A phenylalanine on one helix of the target, a nuclear transport factor 2 family protein from Streptomyces, sits where both helices of a 63-residue minibinder meet its surface. All structures and binding outcomes here come from computation, not experiment.

Target sequence: MALNDNIQNLSATDNVRVVAEFSDLYFFKGDKEAAFKLLADDCVTVEAEGLPYGGEWKGADGFDRMIGHITDLFESTVNTFHVKYRDAGDVVLADADLNMRNRRTGKVLPMRVIELWHVVDGKIKRIEVFYQDTKAVSDHAQGK

Starting binder: MKNSSFSFFLLLFYGLLEYLIEELEEEGADDDEDAEFYAWARENYEELREMIEEEEERRRRRR

This is the structural model for those sequences.
Amino acid sequence: MALNDNIQNLSATDNVRVVAEFSDLYFFKGDKEAAFKLLADDCVTVEAEGLPYGGEWKGADGFDRMIGHITDLFESTVNTFHVKYRDAGDVVLADADLNMRNRRTGKVLPMRVIELWHVVDGKIKRIEVFYQDTKAVSDHAQGK
Amino acid sequence: MKNSSFSFFLLLFYGLLEYLIEELEEEGADDDEDAEFYAWARENYEELREMIEEEEERRRRRR
């Protein structure tokens, strides 16, 4: 069996489809109740500890509150961003070059962000977010 | 969603749809479920692309 054939067959796996359906329902359609059905009951979202929204956010309610904190602080520029996804089986990886605009100051911070979406039995079980430079993001959130 | 709805998450979703479309086009639709999923991905991608282009143009005009 050719390795490339296996990778192609796995690239549109049920796990990537779960992340896509969740993202559509929660972020694009705004149907939170439907979106939360795609989260495991014990889902945990982890943001970098040095950030104002850092730490573990438990369950659908925790995820929802965490997103609120992030969107209150930041938005993205719409004309410059790059995102690459990789299907690693039970982990869906987002590798993004984002431009983090501070809503209060208008300043923009370019930042590479890695997200790991852990999918177990068709449900999102864990989401982990990593920044190339967490100190820079923390300073940026403070208006520096 | 308002002007502020162009968060990182919506743009990440746009990138995810692009990834899915490319992968499904390369492997082709193997069954009805894959074809339906592809159509769903295409529809959302085109809608988001139009929204992003509109927002980009709006921001350019205001500056």

That phenylalanine is target F28. The binder's first helix lays a hydrophobic stretch, from F8 to L20, against the target's helices and strands. Its second helix adds contacts around target R17, D24, F28 and V78. Each trial substitutes binder residues in the current lead, initially the starting design.

## Trial 1: Position 15

G15->Q scores far below the starting design and is dropped. This first-helix glycine only grazes target V83 and Y85, and with glutamine the binder can no longer be placed reliably. The helix probably runs too close to the strand to admit a long side chain.

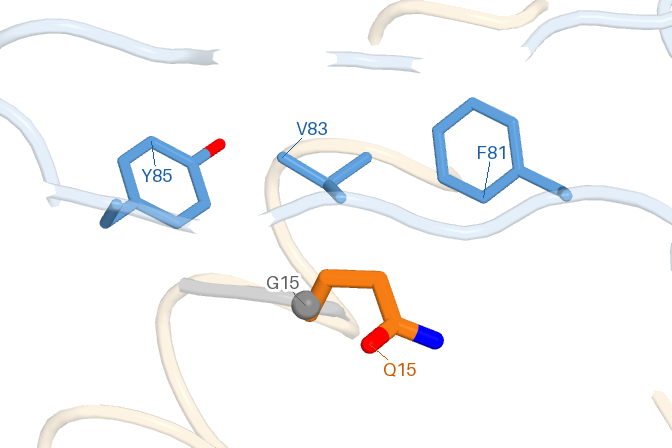
G15->Q beside target F81, V83 and Y85, with the old residue in gray, the new one in orange and target residues in blue. In every panel, a dashed line is a polar contact in that particular model; a bond that most other predictions lack is treated as absent in the text.

## Trial 2: Position 12

L12->F scores above the starting design and becomes the current lead. Leucine rests on target V83, with a hydrogen bond from its backbone to Y85. Phenylalanine keeps both and also reaches target F81, A94, A96, L98 and E115. The ring appears to fill a largely hydrophobic hollow, outweighing losses elsewhere that include the backbone hydrogen bond between binder F6 and target S76.

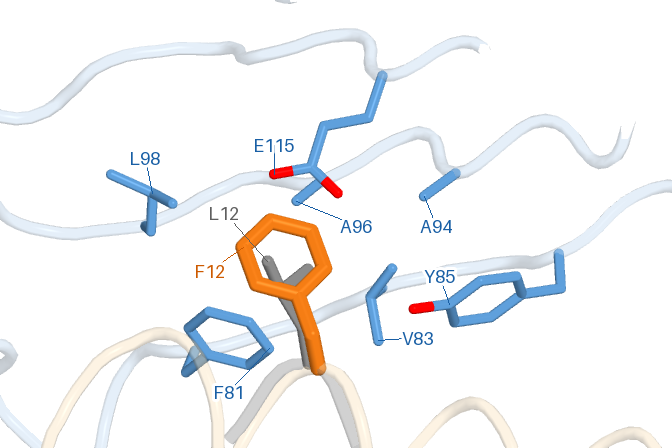
L12->F among target F81, V83, Y85, A94, A96, L98 and E115.

## Trial 3: Position 13

With F13->Q, the design scores far below the current lead. The phenylalanine lies across target A20, S23, D24 and F28. Glutamine still touches F28 and forms hydrogen bonds to S23 and the A20 backbone, but these seem a poor exchange for a buried ring.

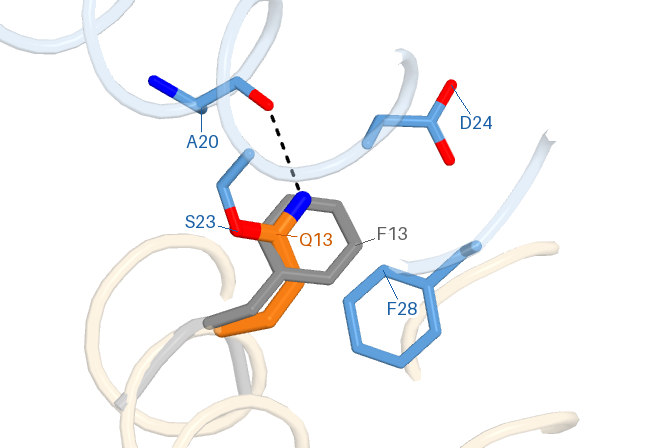
F13->Q against target A20, S23, D24 and F28.

## Trial 4: Positions 20 and 40

L20->E/W40->P scores far below the current lead. Binder L20 normally meets target V16, while binder W40 covers target A20 and D24; the variant has no dependable predicted pose. A charge at a hydrophobic contact or a proline within the second helix could each be responsible.

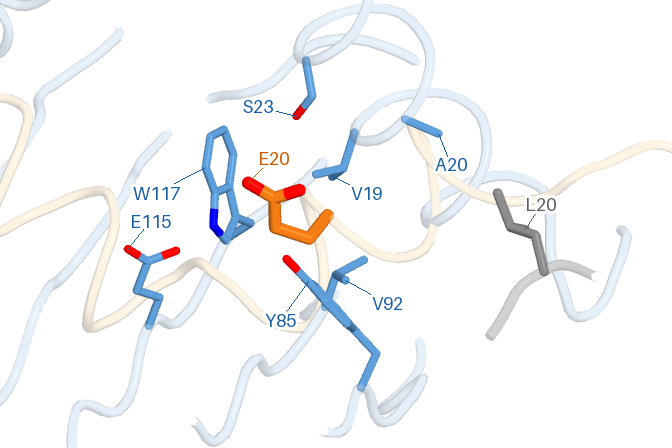
L20->E, with the variant laid onto the earlier design's pose, near target V19, A20, S23 and Y85.

## Trial 5: Position 16

The L16->Y variant scores far below the current lead. Leucine nestles among target V16, V19, A20 and Y85, between helix and strand. With tyrosine the binder's placement becomes uncertain, suggesting that the space is unsuited to a large ring with a polar tip.

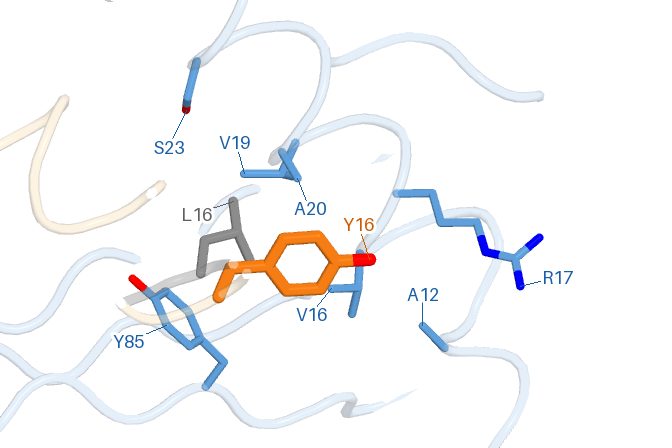
L16->Y with nearby target residues, including V16, V19, A20 and Y85.

## Trial 6: Position 27

E27->K scores about level with the current lead and is not kept. The glutamate just brushes target A12, and lysine brings a positive charge near target R17. Any repulsion seems to matter little at this edge of the interface.

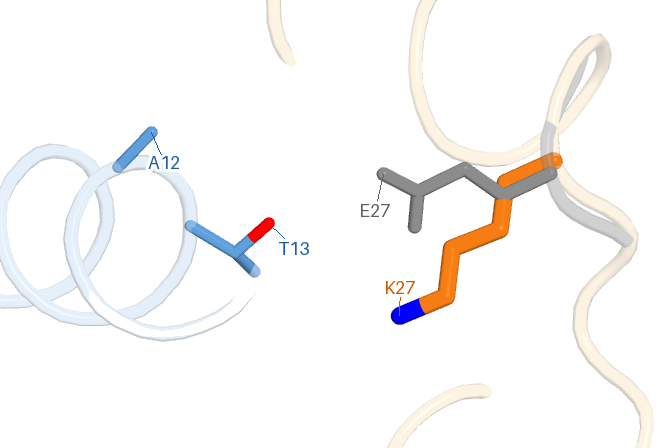
E27->K near target A12 and T13.

## Trial 7: Position 47

E47->F, in the second helix, scores below the current lead. Both side chains lean on target F28, but binder M51 loses its contact with that ring in the variant. The new phenylalanine may simply displace a neighbor without adding useful packing.

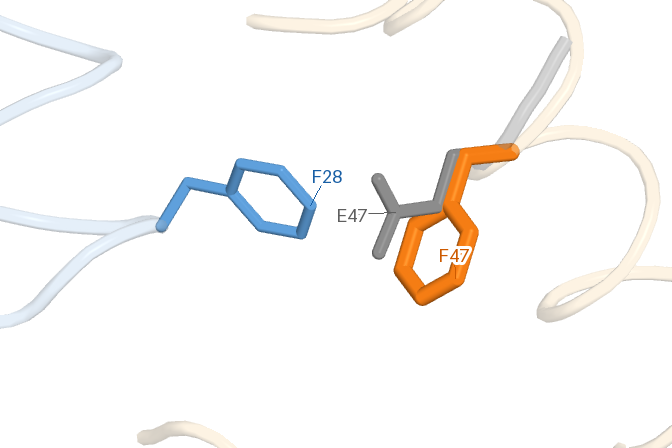
E47->F beside target F28.

## Trial 8: Positions 16 and 56

Together, L16->M/E56->Y score far below the current lead. Methionine keeps target V19 and A20 but loses V16 and Y85, while binder position 56 touches target V78 before and after. The lost packing makes methionine the likelier cause, although neither substitution is tested alone.

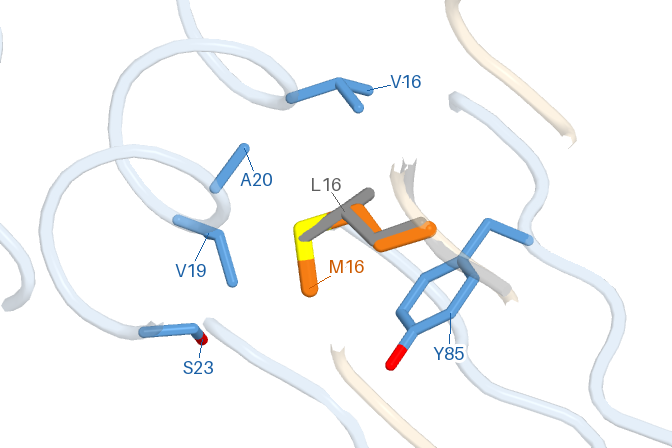
L16->M among target V16, V19, A20, S23 and Y85.

## Trial 9: Positions 9 and 19

F9->S/Y19->H scores far below the current lead. Binder F9 spans target F27, I67, I70 and T71, of which serine retains only F27. Histidine stays against target Y85 and gains a hydrogen bond to its backbone, but gives up the tyrosine's contact with target V16. Both substitutions shed hydrophobic packing, so both may contribute.

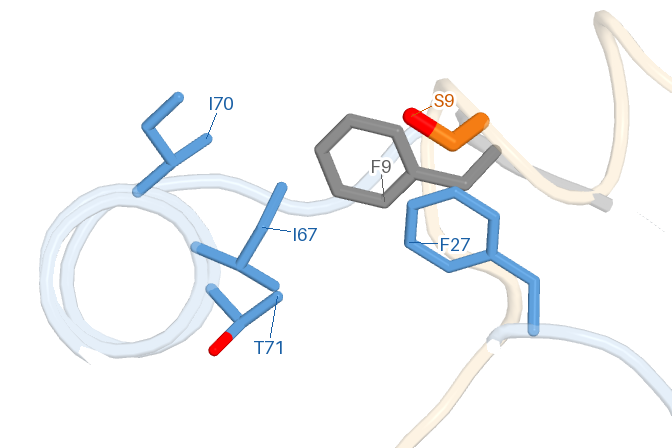
F9->S facing target F27, I67, I70 and T71.

## Trial 10: Position 10

With L10->M, the design scores far below the current lead. Methionine touches target F27 and F28 just as leucine does. Elsewhere, binder E56 gains target N79 and binder E55 loses target V78. These small shifts do not explain so large a drop.

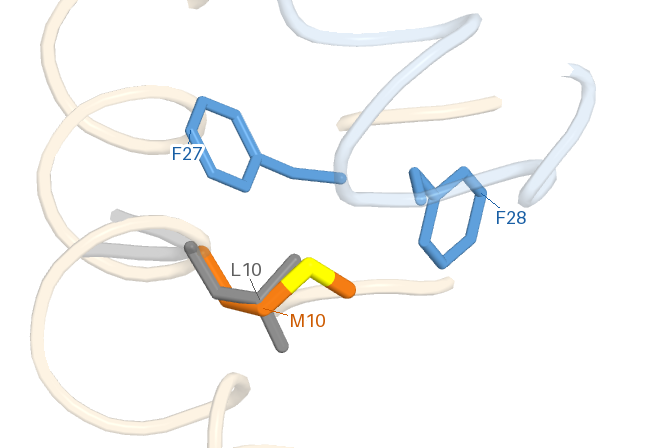
L10->M beside target F27 and F28.

## Trial 11: Positions 11 and 16

The pair L11->M/L16->Y scores far below the current lead. Binder L11 ordinarily lies on target V78 and F81, and binder L16 between the target's helix and Y85, but the variant cannot be positioned with confidence. Tyrosine alone has the same effect in trial 5, so little can be inferred about the methionine.

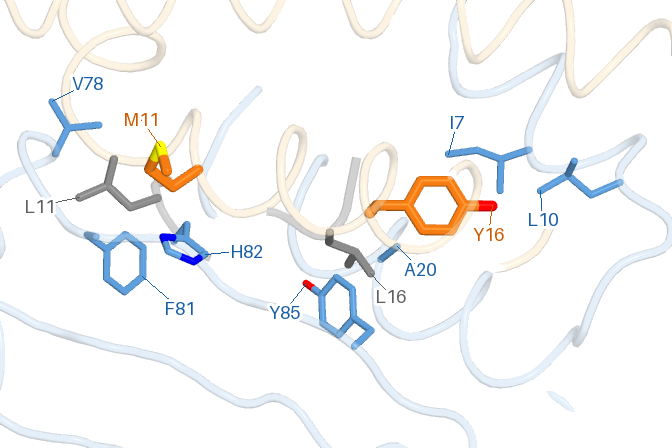
L11->M/L16->Y with target residues including A20, V78, F81 and Y85.

## Trial 12: Position 6

F6->V scores above the current lead and is carried forward. In the loop before the first helix, phenylalanine rests on target V78, which valine hardly reaches. Binder F8 picks up target N99, while binder F9 loses target T71. A smaller residue may let the helix settle differently, but the contacts give no clear reason for the gain.

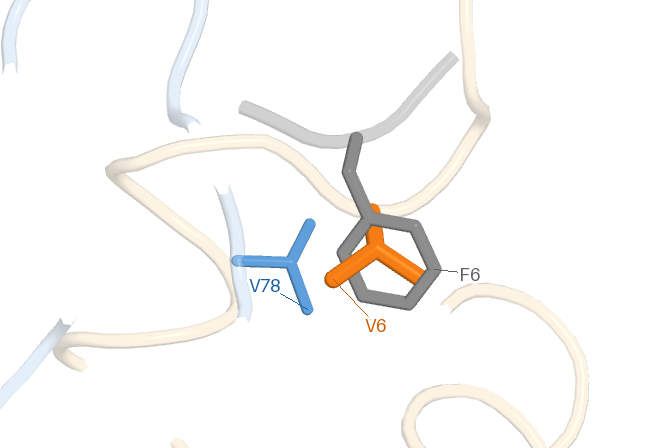
F6->V next to target V78.

## Trial 13: Position 37

F37->L scores roughly the same as the current lead, so F37 stays. Either side chain lies against target R17, suggesting that this contact does not need a ring. The variant also loses the salt bridge from binder D34 to R17 and the contact of binder L16 with target V16, at no evident net cost.

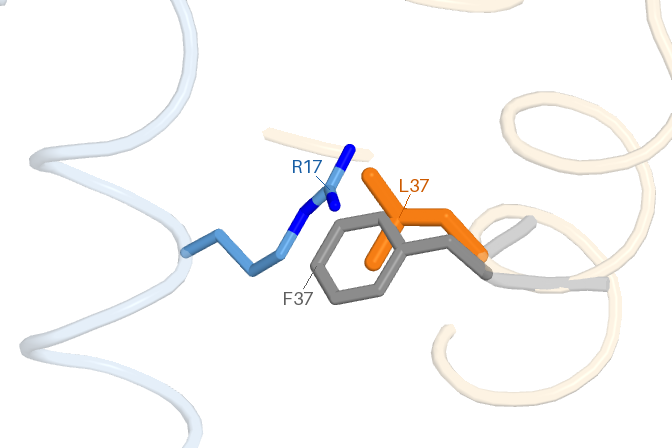
F37->L against target R17.

## Trial 14: Position 13

The F13->I variant scores far below the current lead. Isoleucine keeps target S23 and reaches F27, but abandons A20, D24 and F28. Since glutamine also fares badly here, the site seems to favor the broad, flat shape of phenylalanine, and hydrophobicity alone appears insufficient.

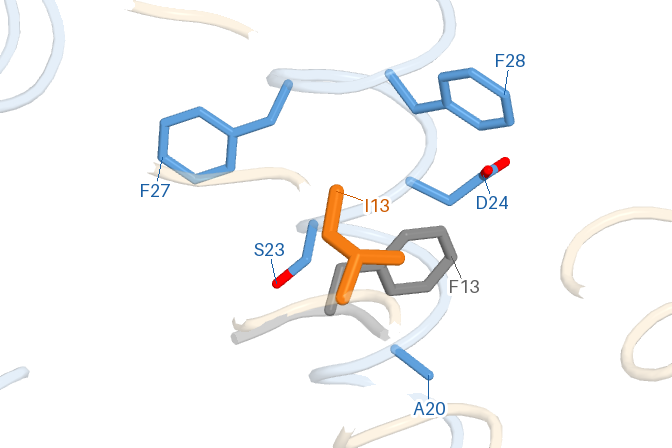
F13->I among target A20, S23, D24, F27 and F28.

## Trial 15: Position 16

L16->E scores far below the current lead. Leucine's fit among target V16, V19, A20 and Y85 gives way to a complex with no trustworthy arrangement. Burying a carboxylate there is probably costly. Together with the tyrosine and methionine variants, this points to a preference for a compact, nonpolar side chain.

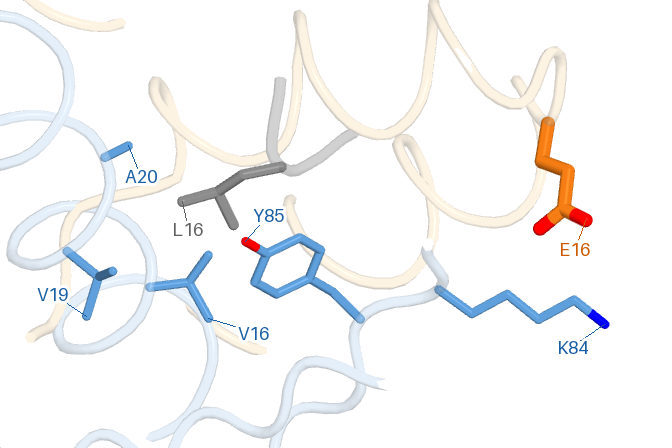
L16->E, with the variant laid onto the earlier design's pose, near target V16, V19, A20, K84 and Y85.

## Trial 16: Position 12

F12->L, a return to the starting residue, scores below the current lead. Leucine holds on to target F81 and V83 and the hydrogen bond with Y85, but falls short of A94, A96, L98 and E115. This supports the inference from trial 2 that the ring's extra reach matters, and binder F12 stays.

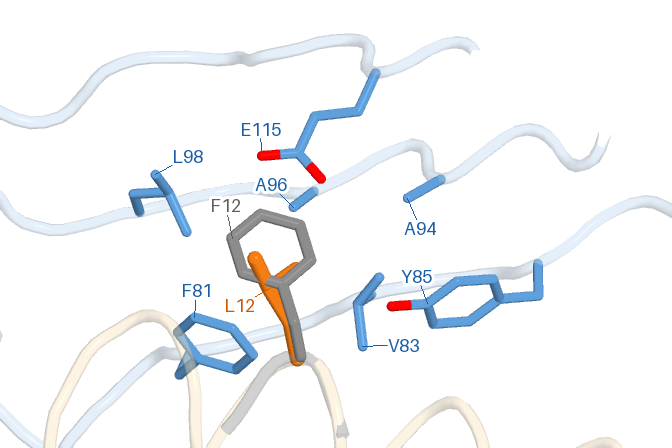
F12->L among target F81, V83, Y85, A94, A96, L98 and E115.

## Trial 17: Positions 40 and 44

W40->F/N44->R scores above the current lead, and both substitutions are kept. The smaller ring retains target D24 but lets go of A20. Arginine lies on target F28 as asparagine does, and trades a hydrogen bond to K29 for a salt bridge with D24. That bridge may outweigh both the nearby positive charge of K29 and binder M51's lost contact with F28, but neither substitution can be credited separately.

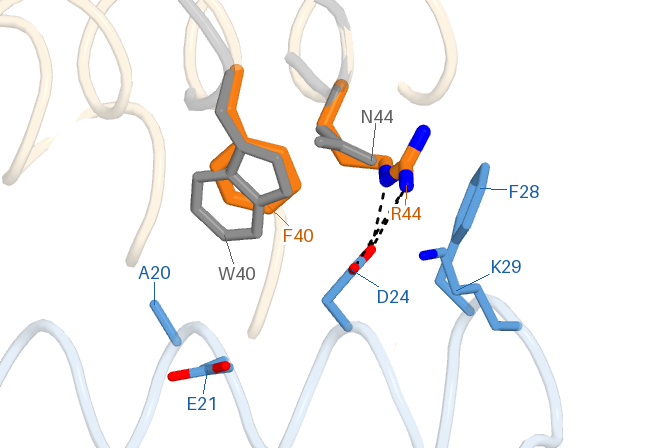
W40->F/N44->R near target A20, E21, D24, F28 and K29.

## Trial 18: Position 13

With F13->R, the design scores far below the current lead. Phenylalanine covers target A20, S23, D24 and F28, whereas arginine leaves the binding mode unresolved. Even with acidic D24 nearby, a flexible, charged chain apparently cannot replace the ring, in keeping with the glutamine and isoleucine results.

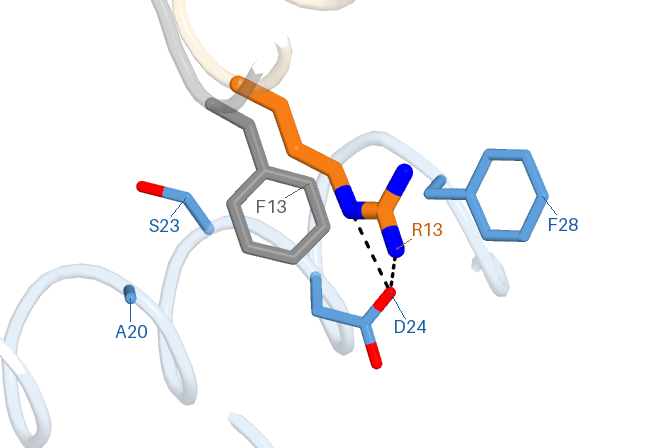
F13->R beside target A20, S23, D24 and F28.

## The resulting design

The best design is the lead from trial 17, carrying F6->V/L12->F/W40->F/N44->R. It scores far above the starting design, and its interface is predicted with confidence.

Final binder: MKNSSVSFFLLFFYGLLEYLIEELEEEGADDDEDAEFYAFARERYEELREMIEEEEERRRRRR

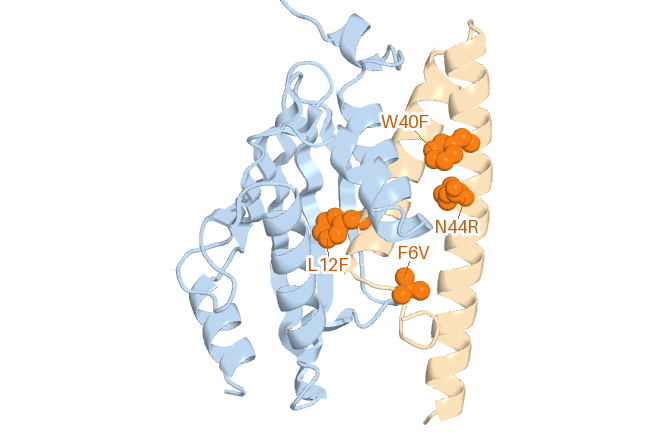
The whole final complex, with the target in pale blue, the binder in pale orange and the side chains that differ from the start as orange spheres.

## What this target wants

The predictions favor a closely fitted hydrophobic face on the binder's first helix. The clearest preferences are phenylalanine at 12, reaching toward target A94, A96 and L98; phenylalanine at 13, lying across target A20, S23, D24 and F28; and leucine at 16, between target V19, A20 and Y85. Leucine at 10 and glycine at 15 are each strongly preferred to the one alternative tried. Binder F8, F9, L11, Y19 and L20 extend this face, though none is tested alone.

Around that core, the predictions favor valine over phenylalanine at binder position 6, and phenylalanine at 40 paired with arginine at 44 beside target D24. Binder positions 27 and 37 tolerate the changes tried.

For predicted binding, avoid polar or charged side chains at binder positions 13 and 16, a long side chain at 15, phenylalanine at 47 and, probably, proline within the second helix. Even hydrophobic replacements in the core can score far lower, so shape appears to matter alongside hydrophobicity.